Designing a minibinder against an abasic site processing protein

A tryptophan on a helix, near an exposed strand edge, is the landmark of this site. The target was an abasic site processing protein from Alphaproteobacteria, possibly a single domain of it, and the binder had 73 residues. All structures here were computed, and every effect rests on a model's assessment of the interface, with nothing measured.

Target sequence: MEPVEEVRPTDPARAVRALNDAEAELAQMRFGFPPPAPKRPPVINFRSEGRRFGNGPTSGRALVPVSGFYEFTGDKYPKTRWLLRGADAEPLALAALWRAGPDGDAFSLLTAEPGPDVAPYHSRGVLPLPPDRWADWLFDRVEASELLIPPPAGTLVAEAAPRPGK

Starting binder: MRERVLERREIEIDDNGERVTFIAELIDRRDDDDDDDDDPSKLTVRFRYPEGASGRAFFRAILRLWERLFRRR

Folding the sequences together gives this model.
């Protein structure tokens, strides 16, 4: 069993981006764009609806390989933490946007309305893309609106995942 | 800035019972003349994207290469 990978705001993480129309690279990037204003948190999620995402020299489409991701439920602290991962136990690739910045490259996870597997846990969902569409996304071959859709029911499973010692 | 190829690796994956091979390169862009030799943002894994191959097996392979080569940070 492979360890669950946690990605927290400002932690180093890794993302895949296109270098040209045939080559890509896996590189370390910061999770979260710099805050939009003083005392605001980093931008770790970016709403995808109605937006066009193209590749350029200082920003572009990315895929973030993860073993799973966390969602939180409950009206009162402490909230219940849930681990969501692929039903087939394989890694996910989350759609993301990367940007160059003064402190190096960063990414933000693209979100949409939740799919059926995420809706019980949160009102927004990250977007694990099907593997046969990764190149279409990564190399800007297909419009974002055709790709950035919630995965069908049965793609993800959830289990409660209490934080150790916190 | 010069880049160095630290390793070039042929990676074989199983794509639904068919063996597919692709090339991945570990690239080092750290400058020998300053203090960025500890900066992991200057190390990348470059590859020609394997058209038509199983993306999950491919991503698993490049992540293992990354983990083997970068886990010292």
């Amino acid at each position: 069993m492979e360890p669950v990978e946690e990605v927290r705001p400002t932690d180093p993480a890794r993302a895949v981006r296109a270098l040209n129309d045939a080559e890509a690279e896996l590189a370390q990037m910061r999770f979260g764009f710099p805050p939009p204003a003083p005392k605001r948190p980093p931008v770790i999620n970016f709403r995808s609806e109605g937006r066009r995402f193209g590749n350029g020299p200082t920003s572009g489409r990315a895929l973030v390989p993860v073993s799973g991701f966390y969602e939180f439920t409950g009206d009162k602290y402490p909230k219940t933490r849930w681990l969501l991962r692929g039903a087939d136990a394989e890694p996910l690739a989350l759609a993301a946007l990367w940007r160059a910045g003064p402190d190096g490259d960063a990414f933000s996870l693209l979100t949409a309305e939740p799919g059926p597997d995420v809706a019980p846990y949160h009102s927004r969902g990250v977007l694990p893309l099907p593997p046969d569409r990764w190149a279409d996304w990564l190399f800007d071959r297909v419009e974002a609106s055709e790709l950035l859709i919630p995965p069908p029911a049965g793609t993800l499973v959830a289990e409660a995942a209490p934080r150790p010692g916190k | 800035m010069r880049e160095r190829v630290l390793e070039r690796r042929e990676i074989e994956i199983d794509d639904n019972g068919e063996r597919v091979t692709f090339i991945a390169e570990l690239i080092d862009r750290r400058d020998d003349d300053d203090d960025d030799d500890d900066d992991p943002s200057k190390l990348t894994v470059r590859f020609r994207y394997p058209e038509g191959a199983s993306g999950r097996a491919f991503f698993r392979a490049i992540l293992r290469l990354w983990e083997r080569l970068f886990r010292r940070r």

At the start, the binder's third strand and the following loop paired with the target's backbone at A22, A24 and L26. The binder's helix lay alongside, with F59 against the target's tryptophan, W134. Each design was made from the incumbent, the best binder so far, and compared with it.

The first design combined G55Y, in a loop, with the helix edits L63W and E67W. Predicted binding was reduced. W63 kept the leucine's contacts with the target's R14 and P65 and added M1 and V66, while Y55 and W67 only grazed the target. Larger side chains thus reached more surface without benefit, and the contacts did not explain the loss.

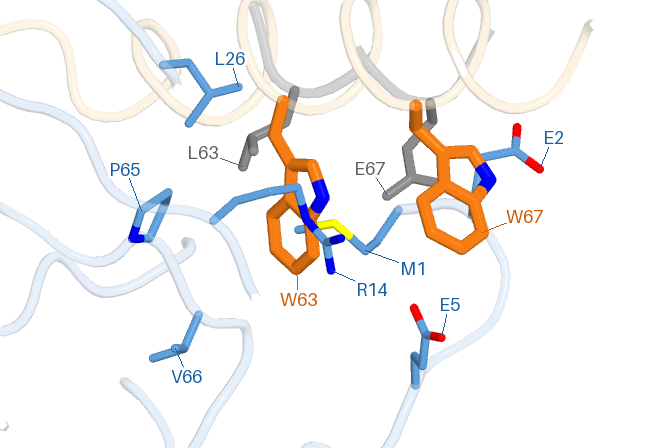
L63W and E67W near the target's M1, R14, P65 and V66, with old side chains gray, new ones orange and target residues blue. Throughout, dashed lines are the polar contacts of just the one model drawn; only those that persist from model to model count as bonds in the text.

F47V, alone in the third strand, was expected to reduce affinity. Valine kept the backbone hydrogen bond to the target's A24 but gave up the ring's packing against A24 and E25. The binder's F58 now touched A24, and its E51 lost a salt bridge to the target's R141. Either loss could have mattered.

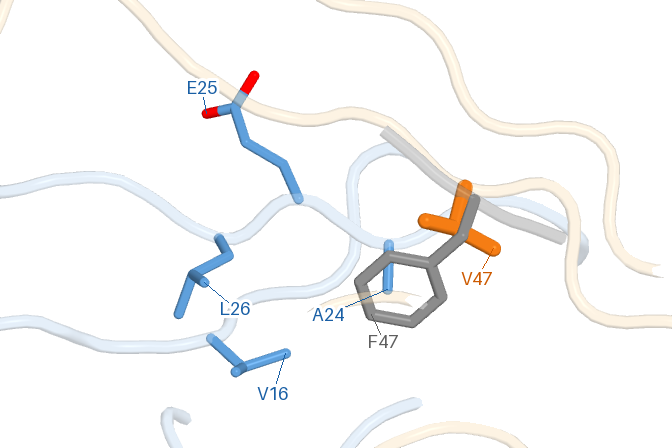
F47V beside the target's V16, A24, E25 and L26.

The next design paired the loop edit P40K with F59Y and E67A in the helix, for a large predicted loss. The model could no longer place the binder reliably. F59 had sat among the target's V16, L63, A93 and W134, a greasy patch where a hydroxyl might lack a partner, although the other edits could also have been responsible.

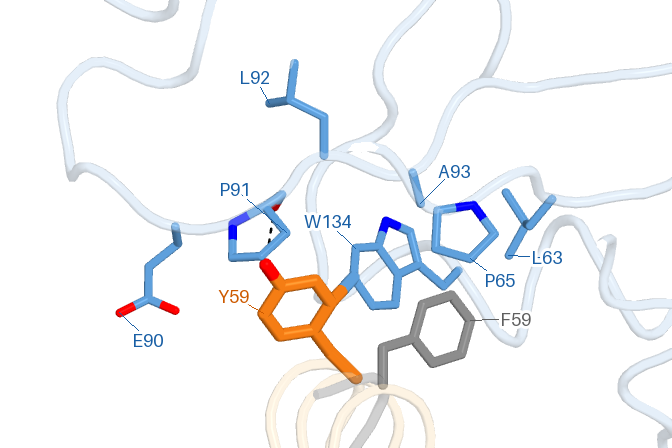
F59Y near the target's L63, P65, A93 and W134.

With R46E in the strand, E51Q in the following loop, and F59Y and R60E in the helix, predicted binding fell sharply. No dependable arrangement emerged. E51 and R60 had formed salt bridges with the target's R141 and E90, respectively. Neutralizing one charge and reversing the other plausibly hurt, though neither edit was isolated.

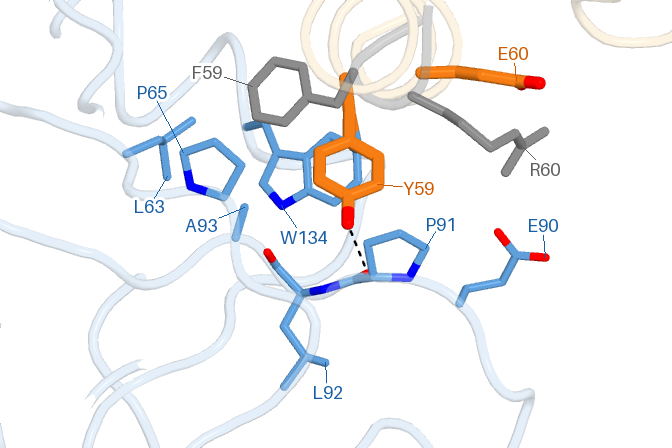
F59Y and R60E near the target's E90, L92 and W134.

The single loop edit P40L left predicted binding essentially unchanged. Proline had rested against the target's Q28, whereas leucine only brushed it, and the binder's R56 slipped away from the target's W134. Apparently little depended on either contact.

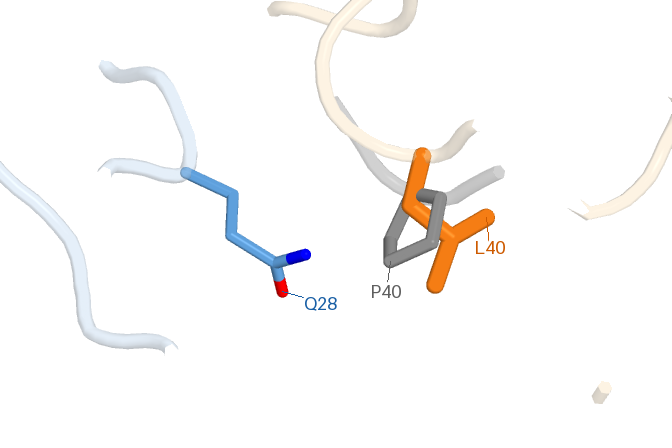
P40L next to the target's Q28.

R29D in a loop, with F59L and L63M in the helix, was expected to reduce affinity greatly. The binder's position became uncertain. Aspartate put a negative charge where arginine had paired with the target's E25, which suggested repulsion, but two hydrophobic contacts had been reshaped at the same time.

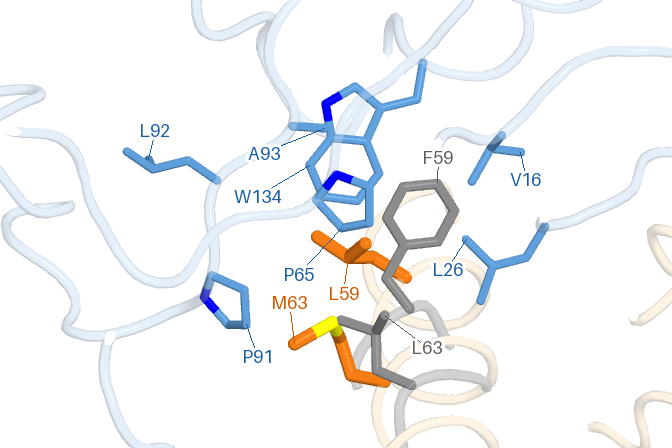
F59L and L63M near the target's V16, L26, P65 and W134.

Another design joined T44I and R46A in the strand to I62P and L63F in the helix. It brought a large predicted loss and no trustworthy complex. The binder's T44 had hydrogen-bonded to the target's E25, R46 had touched L19, and I62 had touched L26. Proline lacks the backbone hydrogen that a helix needs, making I62P one likely culprit among the four.

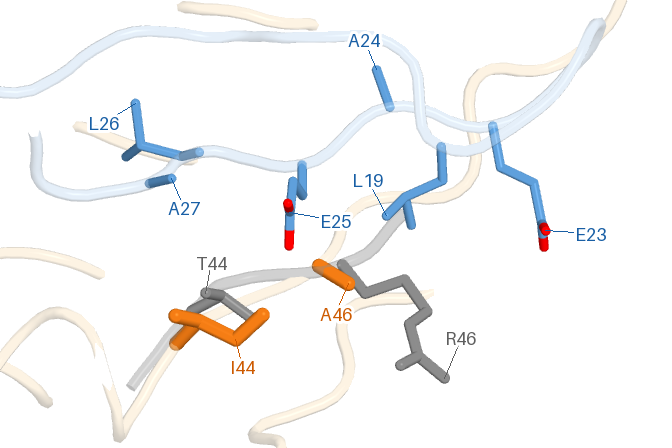
T44I and R46A near the target's L19, E25 and A27.

F47H, by itself, strongly reduced predicted binding. The phenylalanine had lain over the target's A24 and E25, and with histidine the model found no convincing placement. I would infer that a polar ring was poorly tolerated at this point in the paired strand.

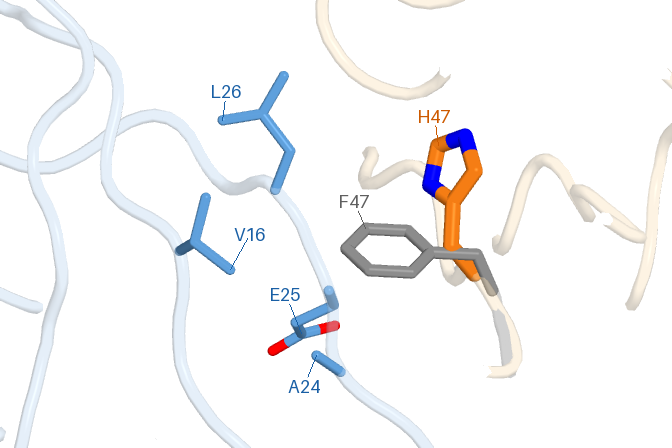
F47H by the target's V16, A24, E25 and L26.

Three helix edits, F59Y, I62R and R64N, together gave a large predicted loss. The binding mode was again unresolved. The binder's R64 had made no lasting contact, but I62R placed a charge where isoleucine had met the target's L26. That, or the hydroxyl at 59, may have spoiled the hydrophobic face.

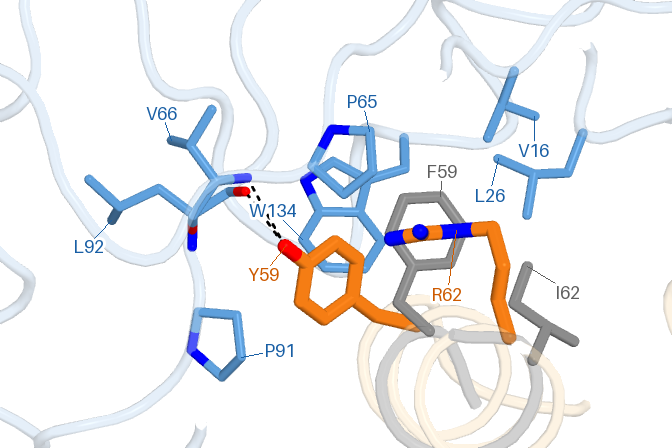
F59Y and I62R near the target's V16, L26 and W134.

Combining R46S in the strand with R56Q, R60Y and E67L in the helix was expected to reduce affinity steeply. The binder's R56 and R60 had formed salt bridges with the target's D88 and E90, and the edits removed both charges. This may have contributed, but without a reliable structure the cause stayed open.

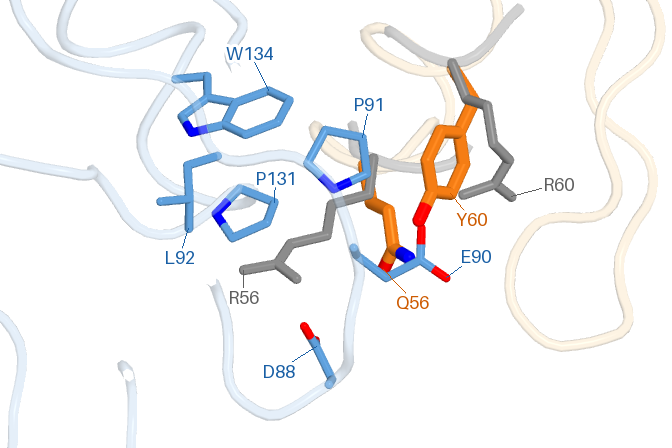
R56Q and R60Y, with the variant overlaid on the earlier design's pose, near the target's D88, E90 and W134.

For R29K in a loop with F59Y, L63A and W66F in the helix, predicted binding was far weaker. The model did not settle on a complex. Lysine preserved the charge facing the target's E25, but the edits at 63 and 66 shrank side chains that had covered the target's R14, P65 and L26. Tyrosine at 59 had now accompanied four large predicted losses, though never as the only edit.

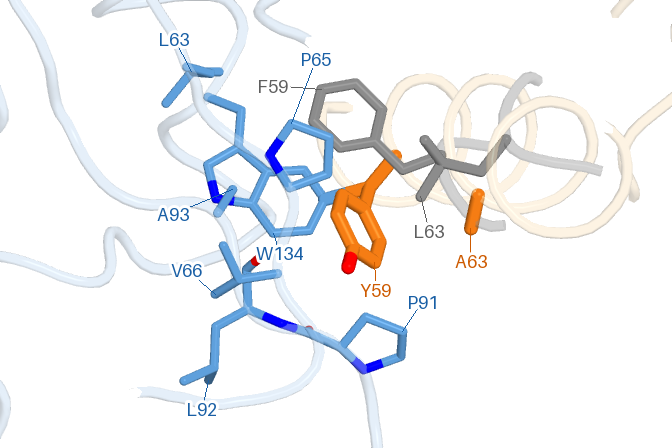
F59Y and L63A near the target's L63, P65 and W134.

Then came P40L and A53E in loops, with F47A in the strand. The result was a predicted gain, and this design became the incumbent. A47 kept the backbone bond to the target's A24, L40 only skimmed Q28, and E53 had no lasting partner. Elsewhere the binder's R46, F58 and L63 gained contacts with the target's E25, A24 and L26, respectively, while W66 left A27.

The ring at 47 was therefore dispensable in this combination. Alanine may have let its neighbors settle closer, but valine had also brought F58 to the target's A24 and yet gave a predicted loss. No single edit could take the credit.

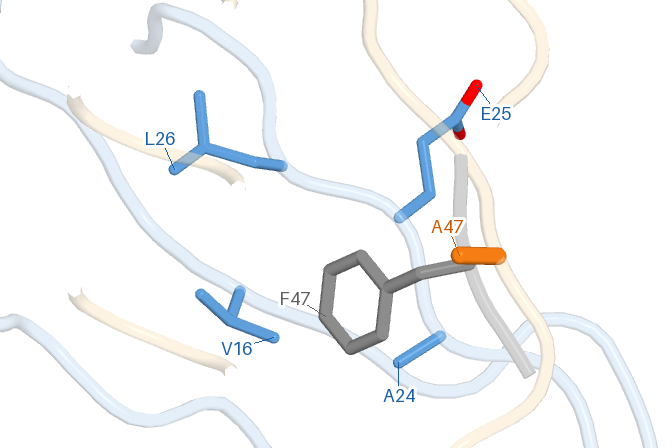
F47A alongside the target's V16, A24, E25 and L26.

On this new incumbent, the strand edits T21S and T44V, the loop edit Y49F and the helix edit F59L reduced predicted binding. S21 stayed out of the interface, and V44 lost threonine's hydrogen bond to the target's E25. F49 added a contact with the target's W134, while L59 kept W134 but traded V16 and L63 for P65. The binder's F58 also left the target's A24, and its E3 approached the like-charged E25. Several small costs may have added up.

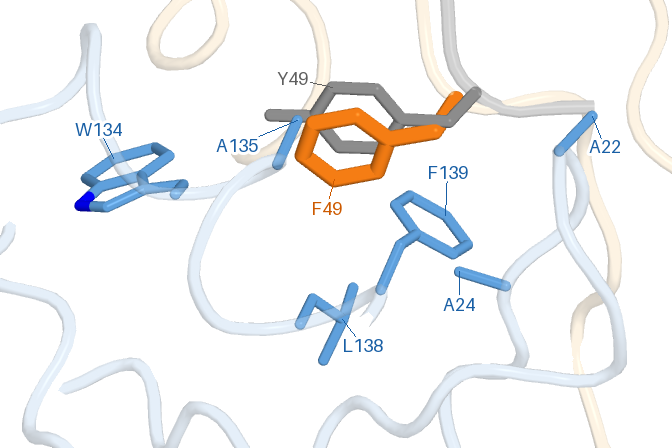
Y49F among the target's A22, W134, A135, L138 and F139.

T44V in the strand, S54P in a loop, and R56N and F70K in the helix were expected to enhance affinity, and all four were carried forward. The binder shifted on the target. Where S54 had made no lasting contact, P54 lay against the target's A22 and F139, with a backbone hydrogen bond to R141. N56 gave up arginine's salt bridge to the target's D88 and hydrogen-bonded to the backbone of D132, W134 and A135. A short amide suits such exposed backbone, and may have helped anchor the new position.

V44 still touched the target's E25 and A27, without the hydrogen bond, and K70 had no steady partner. The binder's L40 and L43 gained backbone bonds to the target's R14. Meanwhile its Y49 left the target's A135, L138 and F139, and F59 took over that patch. The predicted gain belonged to the set as a whole.

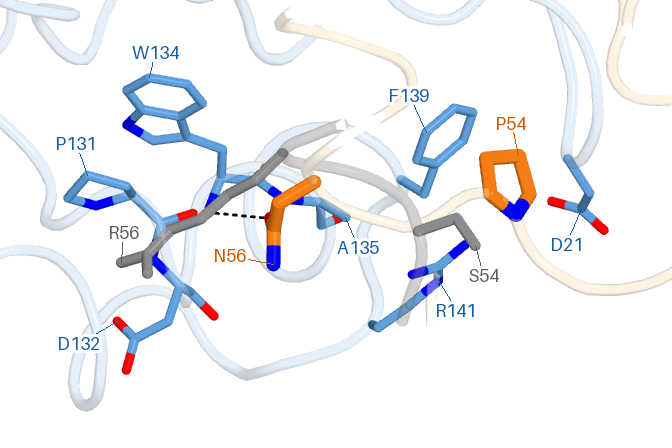
R56N and S54P, with the old binder overlaid on the new pose, near the target's D132, W134, A135, F139 and R141.

R48Q in the strand, E53Q in the loop and F59W in the helix produced a large predicted loss. Q48 still touched the target's E23, and Q53 made fuller contact with R141. W59, however, left the target's A135, L138 and F139 for L63, P65, A93 and W134, keeping V16. The binder's backbone bonds to the target's R14 vanished, and K70 came near that positive charge. The bulkier ring may have pushed the binder out of its new seat.

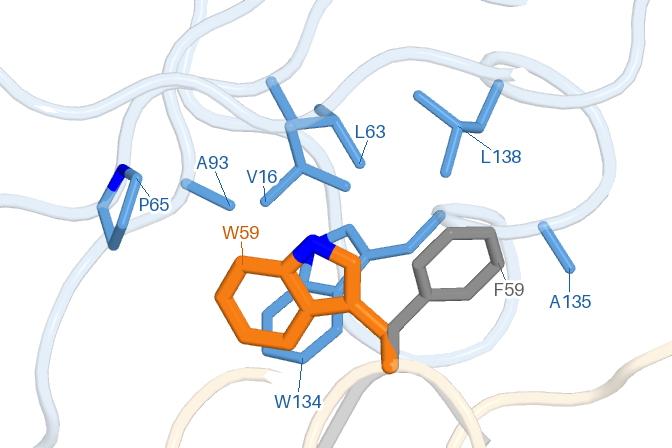
F59W among the target's V16, L63, P65, W134 and L138.

Predicted binding also dropped heavily with R46S in the strand and F59W, R60P and L63F in the helix. No credible placement remained. Serine could not maintain the salt bridge that R46 now made with the target's E25, and proline replaced an arginine resting on W134. A distorted helix or crowding by the two larger rings could also have been to blame.

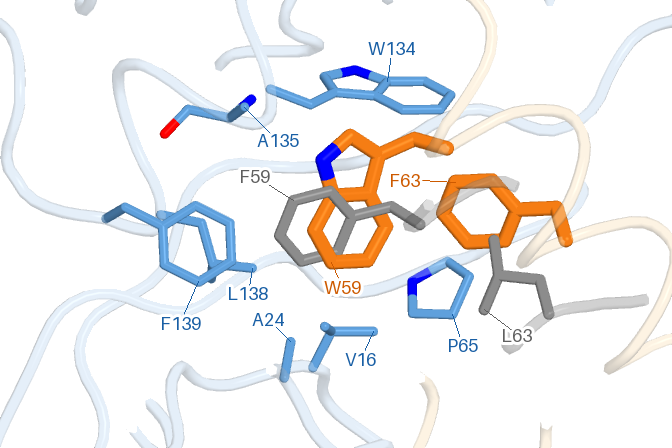
F59W and L63F near the target's V16, P65, W134 and F139.

The helix edit F59L, made alone, improved predicted binding and gave a new incumbent. Leucine kept the target's A135, L138 and F139 and exchanged V16 for W134. The binder's P54 gained the target's D21, while its L63 lost L26. A compact hydrophobic side chain seemed to fit this patch better. The same edit had appeared in two designs with predicted losses, but with other edits and before the shift, so its value probably depended on context.

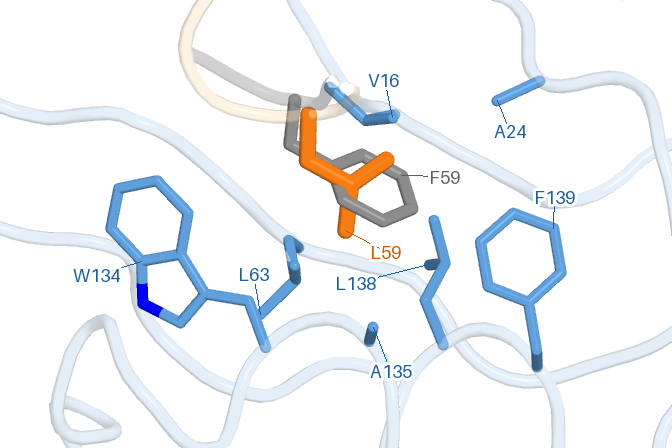
F59L against the target's W134, A135, L138 and F139.

L43Y and R46Q in the strand, with W66F in the helix, were expected to reduce affinity substantially. Y43 kept the backbone bond to the target's R14, and F66 still touched R14 and L26. Q46 stayed on the target's L19 but replaced the salt bridge to E25 with a hydrogen bond. The lost charge and smaller ring may have mattered, but such modest contact changes hardly explained so large a drop.

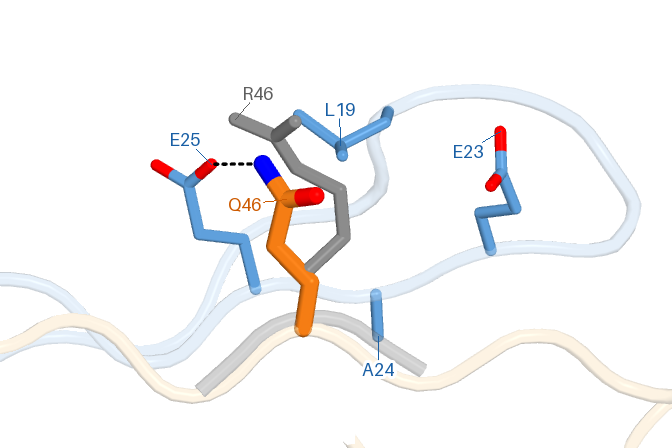
R46Q near the target's L19, E23 and E25.

The best design overall was the incumbent carrying P40L, T44V, F47A, A53E, S54P, R56N, F59L and F70K. Its predicted binding was far better than that of the start, and its interface was modelled with confidence.

Final binder: MRERVLERREIEIDDNGERVTFIAELIDRRDDDDDDDDDLSKLVVRARYPEGEPGNAFLRAILRLWERLKRRR

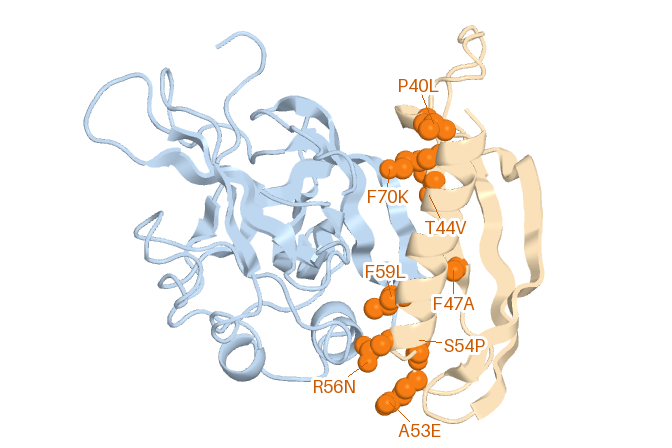
The whole final complex, with the target pale blue, the binder pale orange and side chains that differ from the start as orange spheres.

So what did this target want? The predictions favored a binder strand whose backbone at 45, 47 and 49 paired with the target's L26, A24 and A22, with further backbone bonds from 40 and 43 to R14. They favored a compact hydrophobic residue at binder position 59, against the target's W134, A135, L138 and F139. That support came from a single edit, whereas alanine at 47, proline at 54 and the backbone-binding asparagine at 56 were supported only in combinations. The best design also kept arginines at 29 and 46 facing the target's E25, and hydrophobic L63 and W66 over the target's P65, L26 and R14.

The predictions disfavored histidine and valine at binder position 47, each tested alone in the starting design. With less certainty, because other edits came along, they argued against tyrosine or tryptophan at 59, proline within the helix at 60 or 62, and giving up the arginine at 46.